# A nanobody against very short patch repair endonuclease

A tryptophan on a strand of the target is the landmark of this site, with histidines, hydrophobic side chains and charged helices around it. The target is very short patch repair endonuclease from Pseudomonadota, a DNA repair enzyme, and the binder is a nanobody. All structures and outcomes here come from computation, and none from laboratory measurement.

Target sequence: MGMNRSENMRRIRSKNTAPEMAVRRLAHGLGYRYRLHRKDIPGKPDLVFPGRRKVIFIHGCFWHQHPGCREGRPPKSNAAYWLPKLERNIERDKAALAQLAAARWEVLVIWECETKNHEATRQALLDFLGPPHLAGKGQ

Starting nanobody: QVQLVESGGGLVQAEGSLRLSCLVSGDIFIFFRSGWYRQAPGKQREFVARISLANKPFYADSVRGRFTISKDNSKKTLYLQMGSLQPEDTAVYYCRLTDVVSYWGQGTQVTVSS

Structure prediction before any mutation:
């Protein structure tokens, strides 16, 4: 089994991913204020907007099994190793979404493959978050 | 592949009720905001209702108080309960799932006779 390869892939994508940075830059450029405080919120969302009670997840297509996406297809090789791990991640996602809903957090999921379309991602942020804060209004 | 299948449309008299259903294939339902749109003959497709992942509903002014949106994650189904129907509610009703990308159903016809 390729346990070392799983750990290596996880380390490779652990920080400064291009999809994560793309969404952060778009949100910042639109004037939104957000926190990267992930530990006390179910599911450890990538962006947290406390004043709006909204969170955004940026999901890797393979790891979170993006439906209808080529990169989200389960692997044919090493299925005995990968399928249980992928299924566990999906169940964790379901649990996190249920916890967030019970706590009245609004959630947007953005898939990594979707972040390459900057205009569509920008529009999704505006639609989900609502108008950016006006100067001096703070939240 | 994502599939959305609407059902429950039909012919109903004014002041009547219908319940629309949208069955979504697979587990993707829980990751999307979901809602209903409609298109009357000769008009643009318009928003009817949506429900957030936190189960907060939002309605177009023209249907507020008459329609109720809901969802059942275990059944992967979105619902629209339509009451006090009027002839101007006649349209093809579409189910929509959205995040950055939108998925649409094929639509179900609702016809309200006077």

Numbering runs sequentially along each chain, without an antibody scheme. Every replacement is in the binder, and each trial is compared with the baseline, the best design up to that point.

## The charged edge near the target's E114 and D127

Trial 1. What does D99K/Y103R do in CDR3?

Result: Predicted affinity falls sharply. The binder's D99 lies near the target's E114, a like charge, and its Y103 only grazes the target's H66 and P67. Lysine might be expected to relieve the repulsion, yet the model cannot place this variant reliably, so the old contacts leave the loss unexplained.

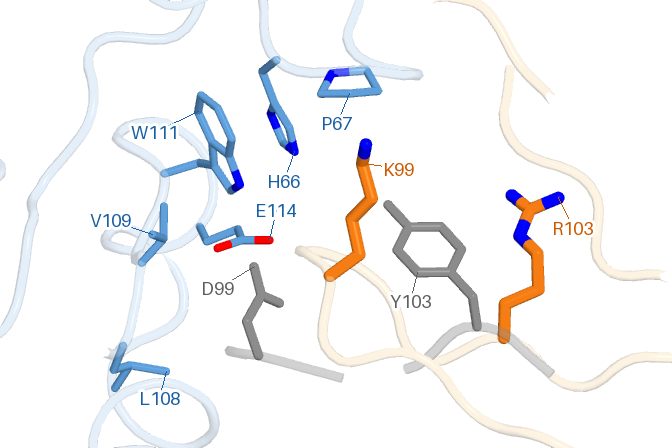
D99K/Y103R overlaid on the baseline pose near the target's H66, P67 and E114, with old side chains gray, new ones orange and target residues blue. Throughout, dashed lines are the polar contacts of just the one model drawn; the text follows the consensus of the predictions, so the two can differ.

Trial 2. How does R33K/D99E, which keeps both charges, fare?

Result: The variant is much less likely to bind, by the model. In CDR1, R33 forms a salt bridge with the target's D127 and rests against its F128. No dependable pose emerges for the variant. Lysine may be a poor substitute for arginine's broad, flat tip, though the longer acid near the target's E114 could also matter.

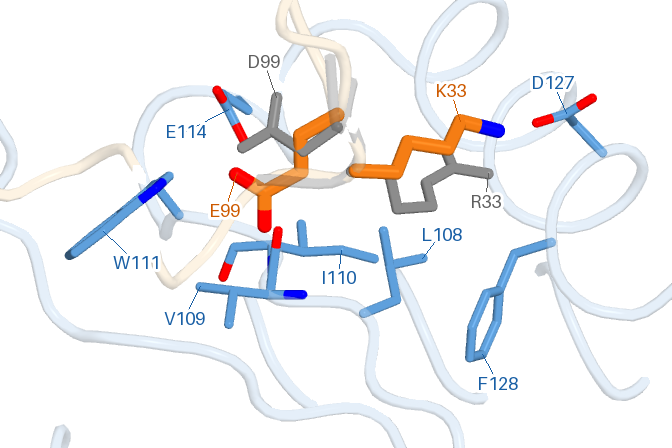
R33K/D99E overlaid on the baseline pose, with the target's E114, D127 and F128.

## CDR1 and CDR2 along the target's strands and helix

Trial 3. What follows from F31Y/L53I?

Result: Computed binding goes up, and this variant becomes the baseline. In CDR1, F31 lies among the target's H59, D93, L97 and W111. Tyrosine keeps the ring, trades the target's L97 for V109, and hydrogen bonds to its H64 and D93. In CDR2, I53 retains leucine's contact with the target's V107 and picks up L97, while the binder's K56 now meets the target's E106. A hydroxyl seems suited to this partly polar pocket, but either replacement could account for the gain.

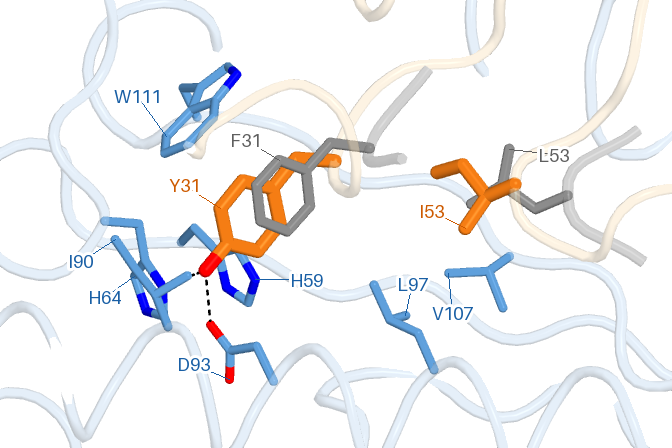
F31Y/L53I among the target's H59, H64, D93, L97, V107 and W111.

Trial 4. What happens with R33K/A54T?

Result: Predicted affinity drops a long way. R33 pairs with the target's D127 and touches its L108, whereas K33 finds no lasting partner. In CDR2, A54 touches the target's A101 and E106; T54 reaches L100, A101, W105 and V107 and hydrogen bonds to the W105 backbone. Salt bridges also appear from the binder's D27 and K56 to the target's K94 and E106, respectively. Since threonine gains contacts, losing arginine is the likelier cause.

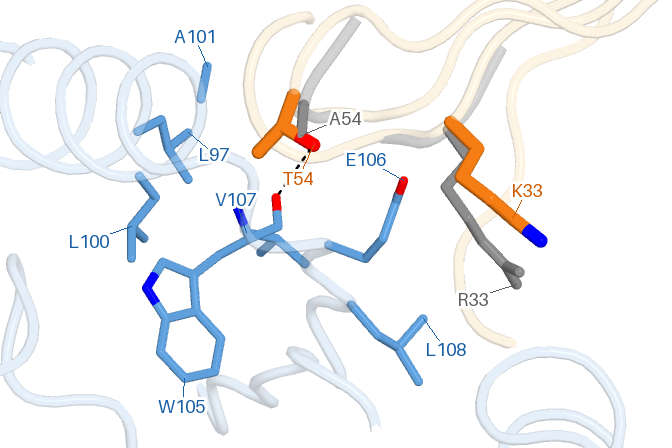
R33K/A54T, with the target's L100, A101, W105, V107 and L108.

Trial 5. Where does Y31W/S52G lead?

Result: Computed binding goes down steeply, and the pose becomes uncertain. Tryptophan is bulkier than Y31 and lacks the hydroxyl that can bond to the target's H64 and D93. Glycine removes the CDR2 side chain that hydrogen bonds to the target's E106. Either change could be costly.

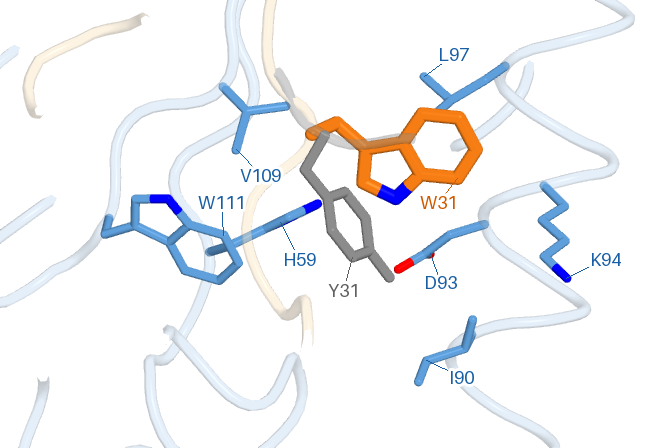
Y31W overlaid on the baseline pose, among the target's H59, D93, L97 and W111.

Trial 6. What is the effect of I30V/V100A?

Result: By the model, binding is far less likely. In CDR1, I30 leans on the target's helix at D93, K94 and L97. In CDR3, V100 fits against the target's I110, E114 and A120. Both replacements trim hydrophobic side chains and may leave gaps, but no reliable pose is available to confirm this.

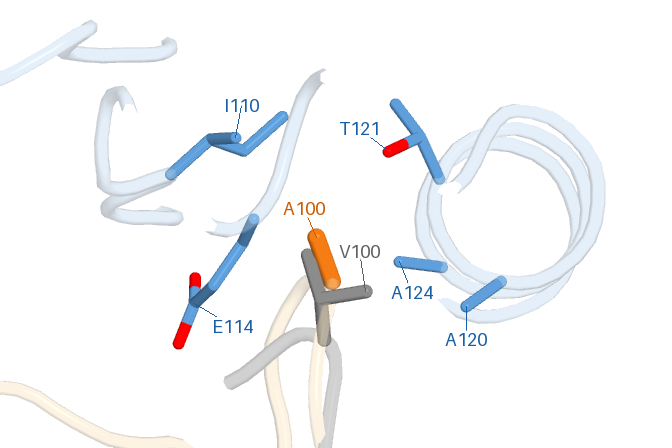
V100A beside the target's I110, E114, A120, T121 and A124.

Trial 7. What comes of R33F/A54V?

Result: A large fall in predicted affinity comes with an unresolved pose. Phenylalanine cannot reproduce the salt bridge from R33 to the target's D127, while valine adds nonpolar bulk where A54 meets the target's A101 and E106. A third loss involving position 33 suggests that arginine matters, although it is never replaced alone.

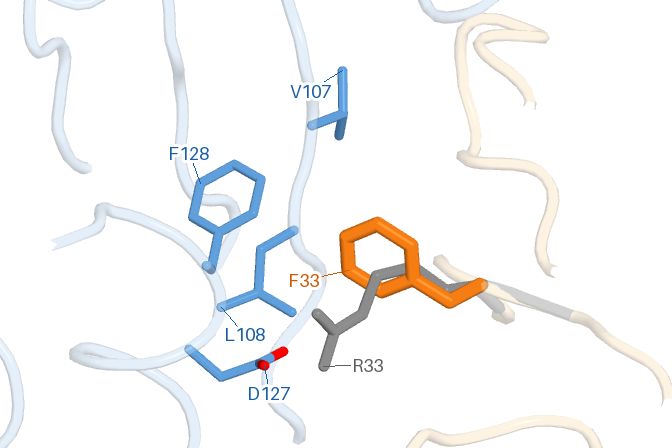
R33F overlaid on the baseline pose, near the target's L108, D127 and F128.

## The loops on either side of the target's W111

Trial 8. How does the model respond to A54F/D99Y?

Result: Computed binding goes down heavily. In this baseline, D99 hydrogen bonds to the target's W111 while remaining near its E114, and A54 sits against the target's A101 and E106. Large rings may crowd either spot, but the variant has no trustworthy pose to show which.

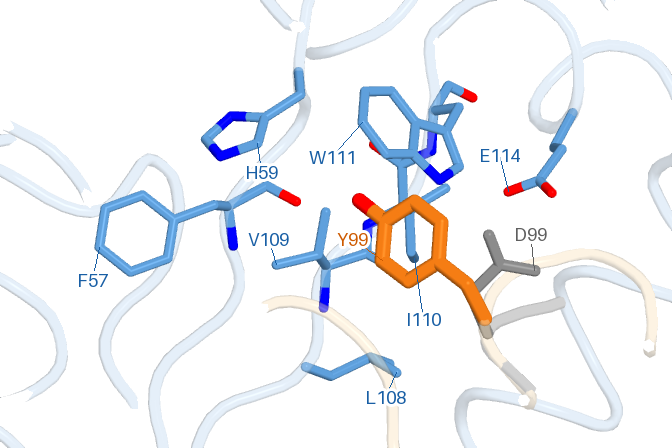
D99Y overlaid on the baseline pose, near the target's H59, V109, W111 and E114.

Trial 9. And K56N/D99G?

Result: Predicted affinity holds about level, and the baseline stays. In CDR2, N56 keeps lysine's contact with the target's E106 and adds a hydrogen bond to it. G99 gives up both the bond to the target's W111 and the repulsion from E114, merely brushing A124. The binder's R33 also loses touch with the target's L108. Gains and losses may cancel, and neither original side chain appears essential.

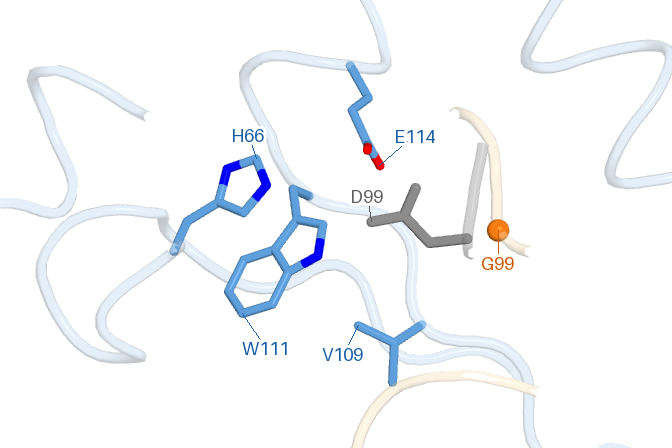
D99G near the target's H66, V109, W111 and E114.

Trial 10. What does D27Y/S52F bring?

Result: The model rates this variant much less likely to bind and cannot settle on a pose. In CDR1, D27 touches the target's I90, and in CDR2, S52 hydrogen bonds to the target's E106. Phenylalanine cannot make that bond, a deficit it shares with glycine in trial 5, though the new tyrosine may also contribute.

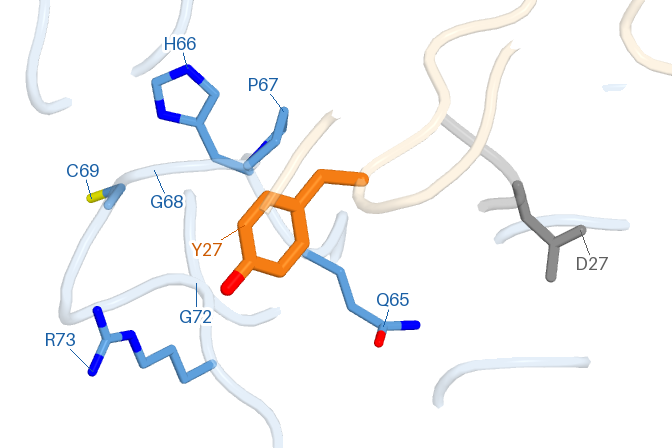
D27Y overlaid on the baseline pose, near the target's Q65, H66, P67 and R73.

Trial 11. How does I53V/V100K perform?

Result: Predicted affinity falls far below the baseline's, with no clear placement on the target. Valine shortens the side chain that spans the target's L97 and V107. Lysine could in principle pair with the target's E114, but it brings length and charge where V100 also meets the nonpolar I110 and A120. Poorer packing at either position is plausible.

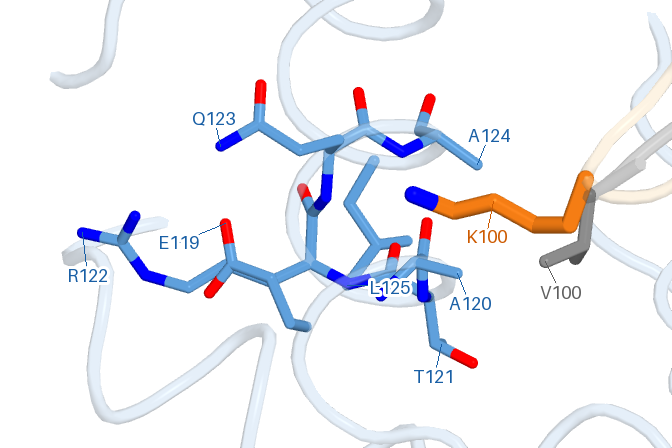
V100K overlaid on the baseline pose, by the target's A120, T121 and A124.

Trial 12. What happens to CDR1 with D27N/Y31G?

Result: Computed binding goes down by a wide margin. Asparagine keeps roughly the shape of D27, next to the target's I90. Glycine removes the whole ring from between the target's H59, V109 and W111, along with the bonds to H64 and D93. That looks like the greater disruption, though no firm pose supports the inference.

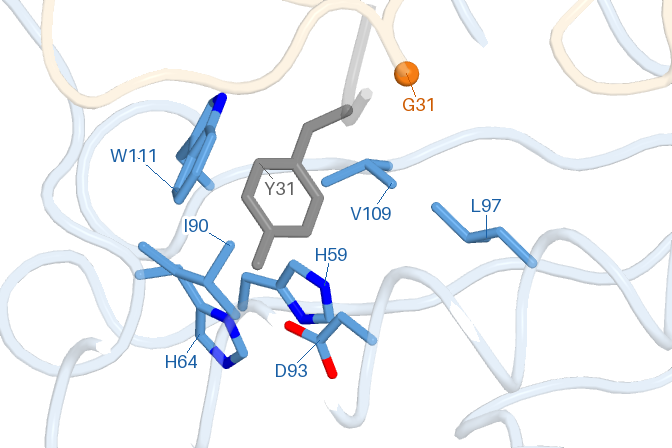
Y31G overlaid on the baseline pose, among the target's H59, H64, D93 and W111.

Trial 13. What about Y31L/V100I?

Result: Binding becomes far less likely, by the model, and the pose is doubtful. Leucine offers neither the flat ring that Y31 sets against the target's W111 nor a hydroxyl for its D93. Isoleucine adds a carbon where V100 already meets the target's I110, E114 and A120. The two effects cannot be separated.

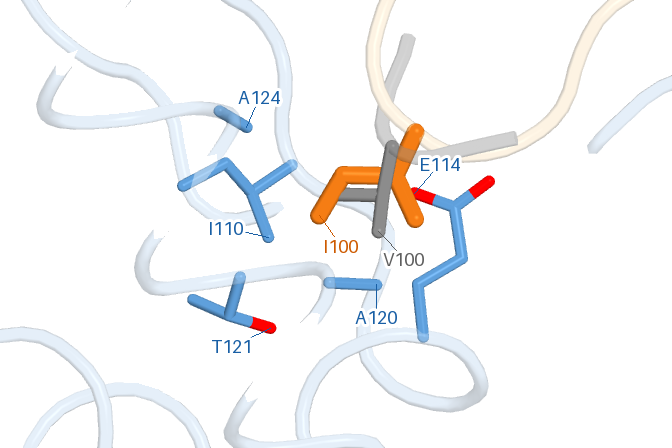
V100I beside the target's I110, E114, A120 and T121.

Trial 14. How does V100I/Y103L compare?

Result: Here too predicted affinity falls steeply, without a credible pose. Y103 only skims the target's H66 and E114, so it has little direct contact to lose. V100I recurs from trial 13, suggesting a tight fit by the target's I110 and A120, although Y103 might also support the binder's own loop.

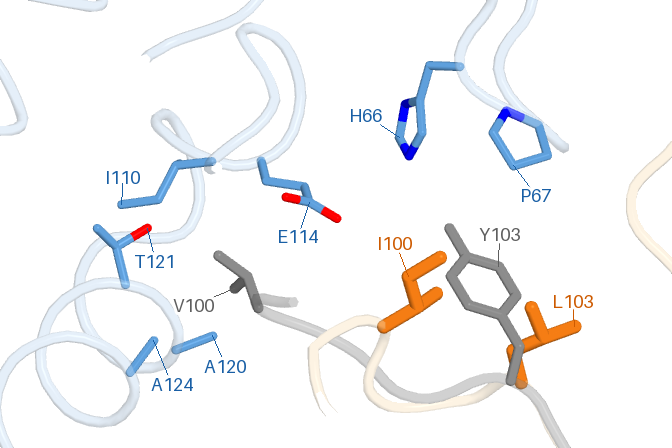
V100I/Y103L overlaid on the baseline pose, with the target's H66, I110, E114 and A120.

## Polar groups at the target's W105, E106 and W111

Trial 15. What does F32Y/A54T change?

Result: Predicted affinity rises, and both replacements join the baseline. In CDR1, F32 hardly reaches the target's W111, whereas Y32 hydrogen bonds to it. The binder's D99 loses its own bond to that tryptophan, and R33 loses contact with the target's L108. Where A54 meets the target's A101 and E106, T54 nestles against L100, A101 and V107 and hydrogen bonds to E106 and the W105 backbone. Threonine's methyl and hydroxyl seem to suit this mixed surface. Its share of the gain is unknown, but the result points further to R33K as the problem in trial 4.

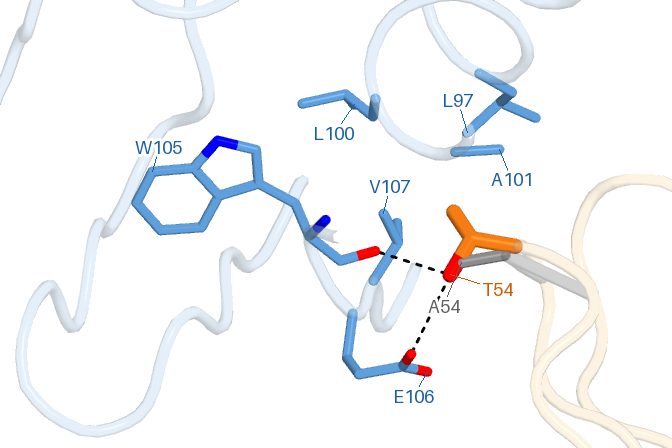
A54T among the target's L100, A101, W105, E106 and V107.

Trial 16. What is the outcome of I30M/S52T?

Result: Computed binding is essentially unchanged, so the baseline is kept. Like isoleucine, M30 lies against the target's K94 and L97, and like serine, T52 hydrogen bonds to the target's E106. Both positions appear to tolerate a replacement that preserves their role.

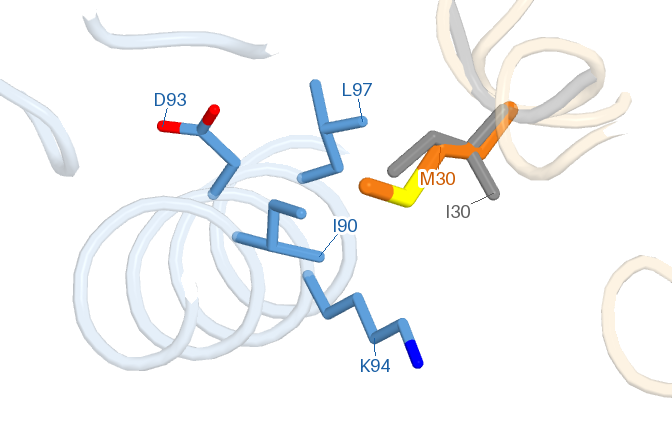
I30M beside the target's I90, D93, K94 and L97.

## What the target asks of a binder

The best design carries F31Y/F32Y/L53I/A54T, from trials 3 and 15. Its predicted affinity is far above that of the start, and its modelled interface is moderately confident.

Final nanobody: QVQLVESGGGLVQAEGSLRLSCLVSGDIFIYYRSGWYRQAPGKQREFVARISITNKPFYADSVRGRFTISKDNSKKTLYLQMGSLQPEDTAVYYCRLTDVVSYWGQGTQVTVSS

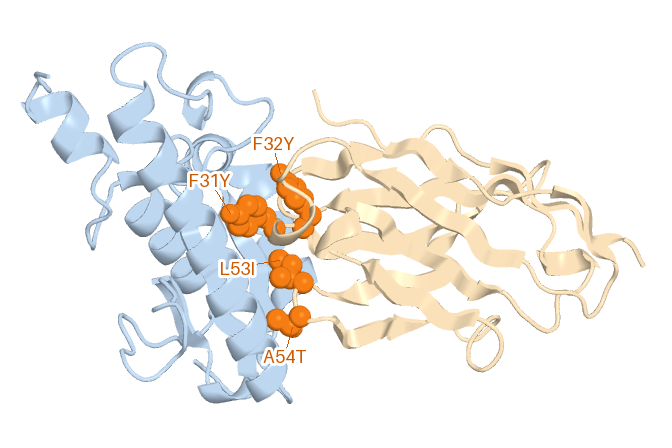
The whole final complex, target pale blue and binder pale orange, with side chains that differ from the start as orange spheres.

In CDR1, the predictions favor tyrosine at 31, with its ring among the target's H59, V109 and W111 and its hydroxyl bonded to D93. They also favor tyrosine at 32, bonded to the target's W111, and arginine at 33, against its D127 and F128. Isoleucine or methionine serves at 30, beside the target's K94 and L97.

In CDR2, they favor a small hydroxyl side chain at 52 for the target's E106, isoleucine at 53 for its L97, V107 and L108, and threonine at 54 for both packing and hydrogen bonds. In CDR3, they favor valine at 100, between the target's I110, E114 and the helix bearing A120.

Variants that replace R33 or V100, put tryptophan, leucine or glycine at 31, remove the hydroxyl at 52, or place valine, phenylalanine or, at 99, a longer side chain in the spots held by A54 and D99 all fare much worse in the model. Because every replacement is tried with a partner, these are patterns to avoid, with the cost of each single change still uncertain.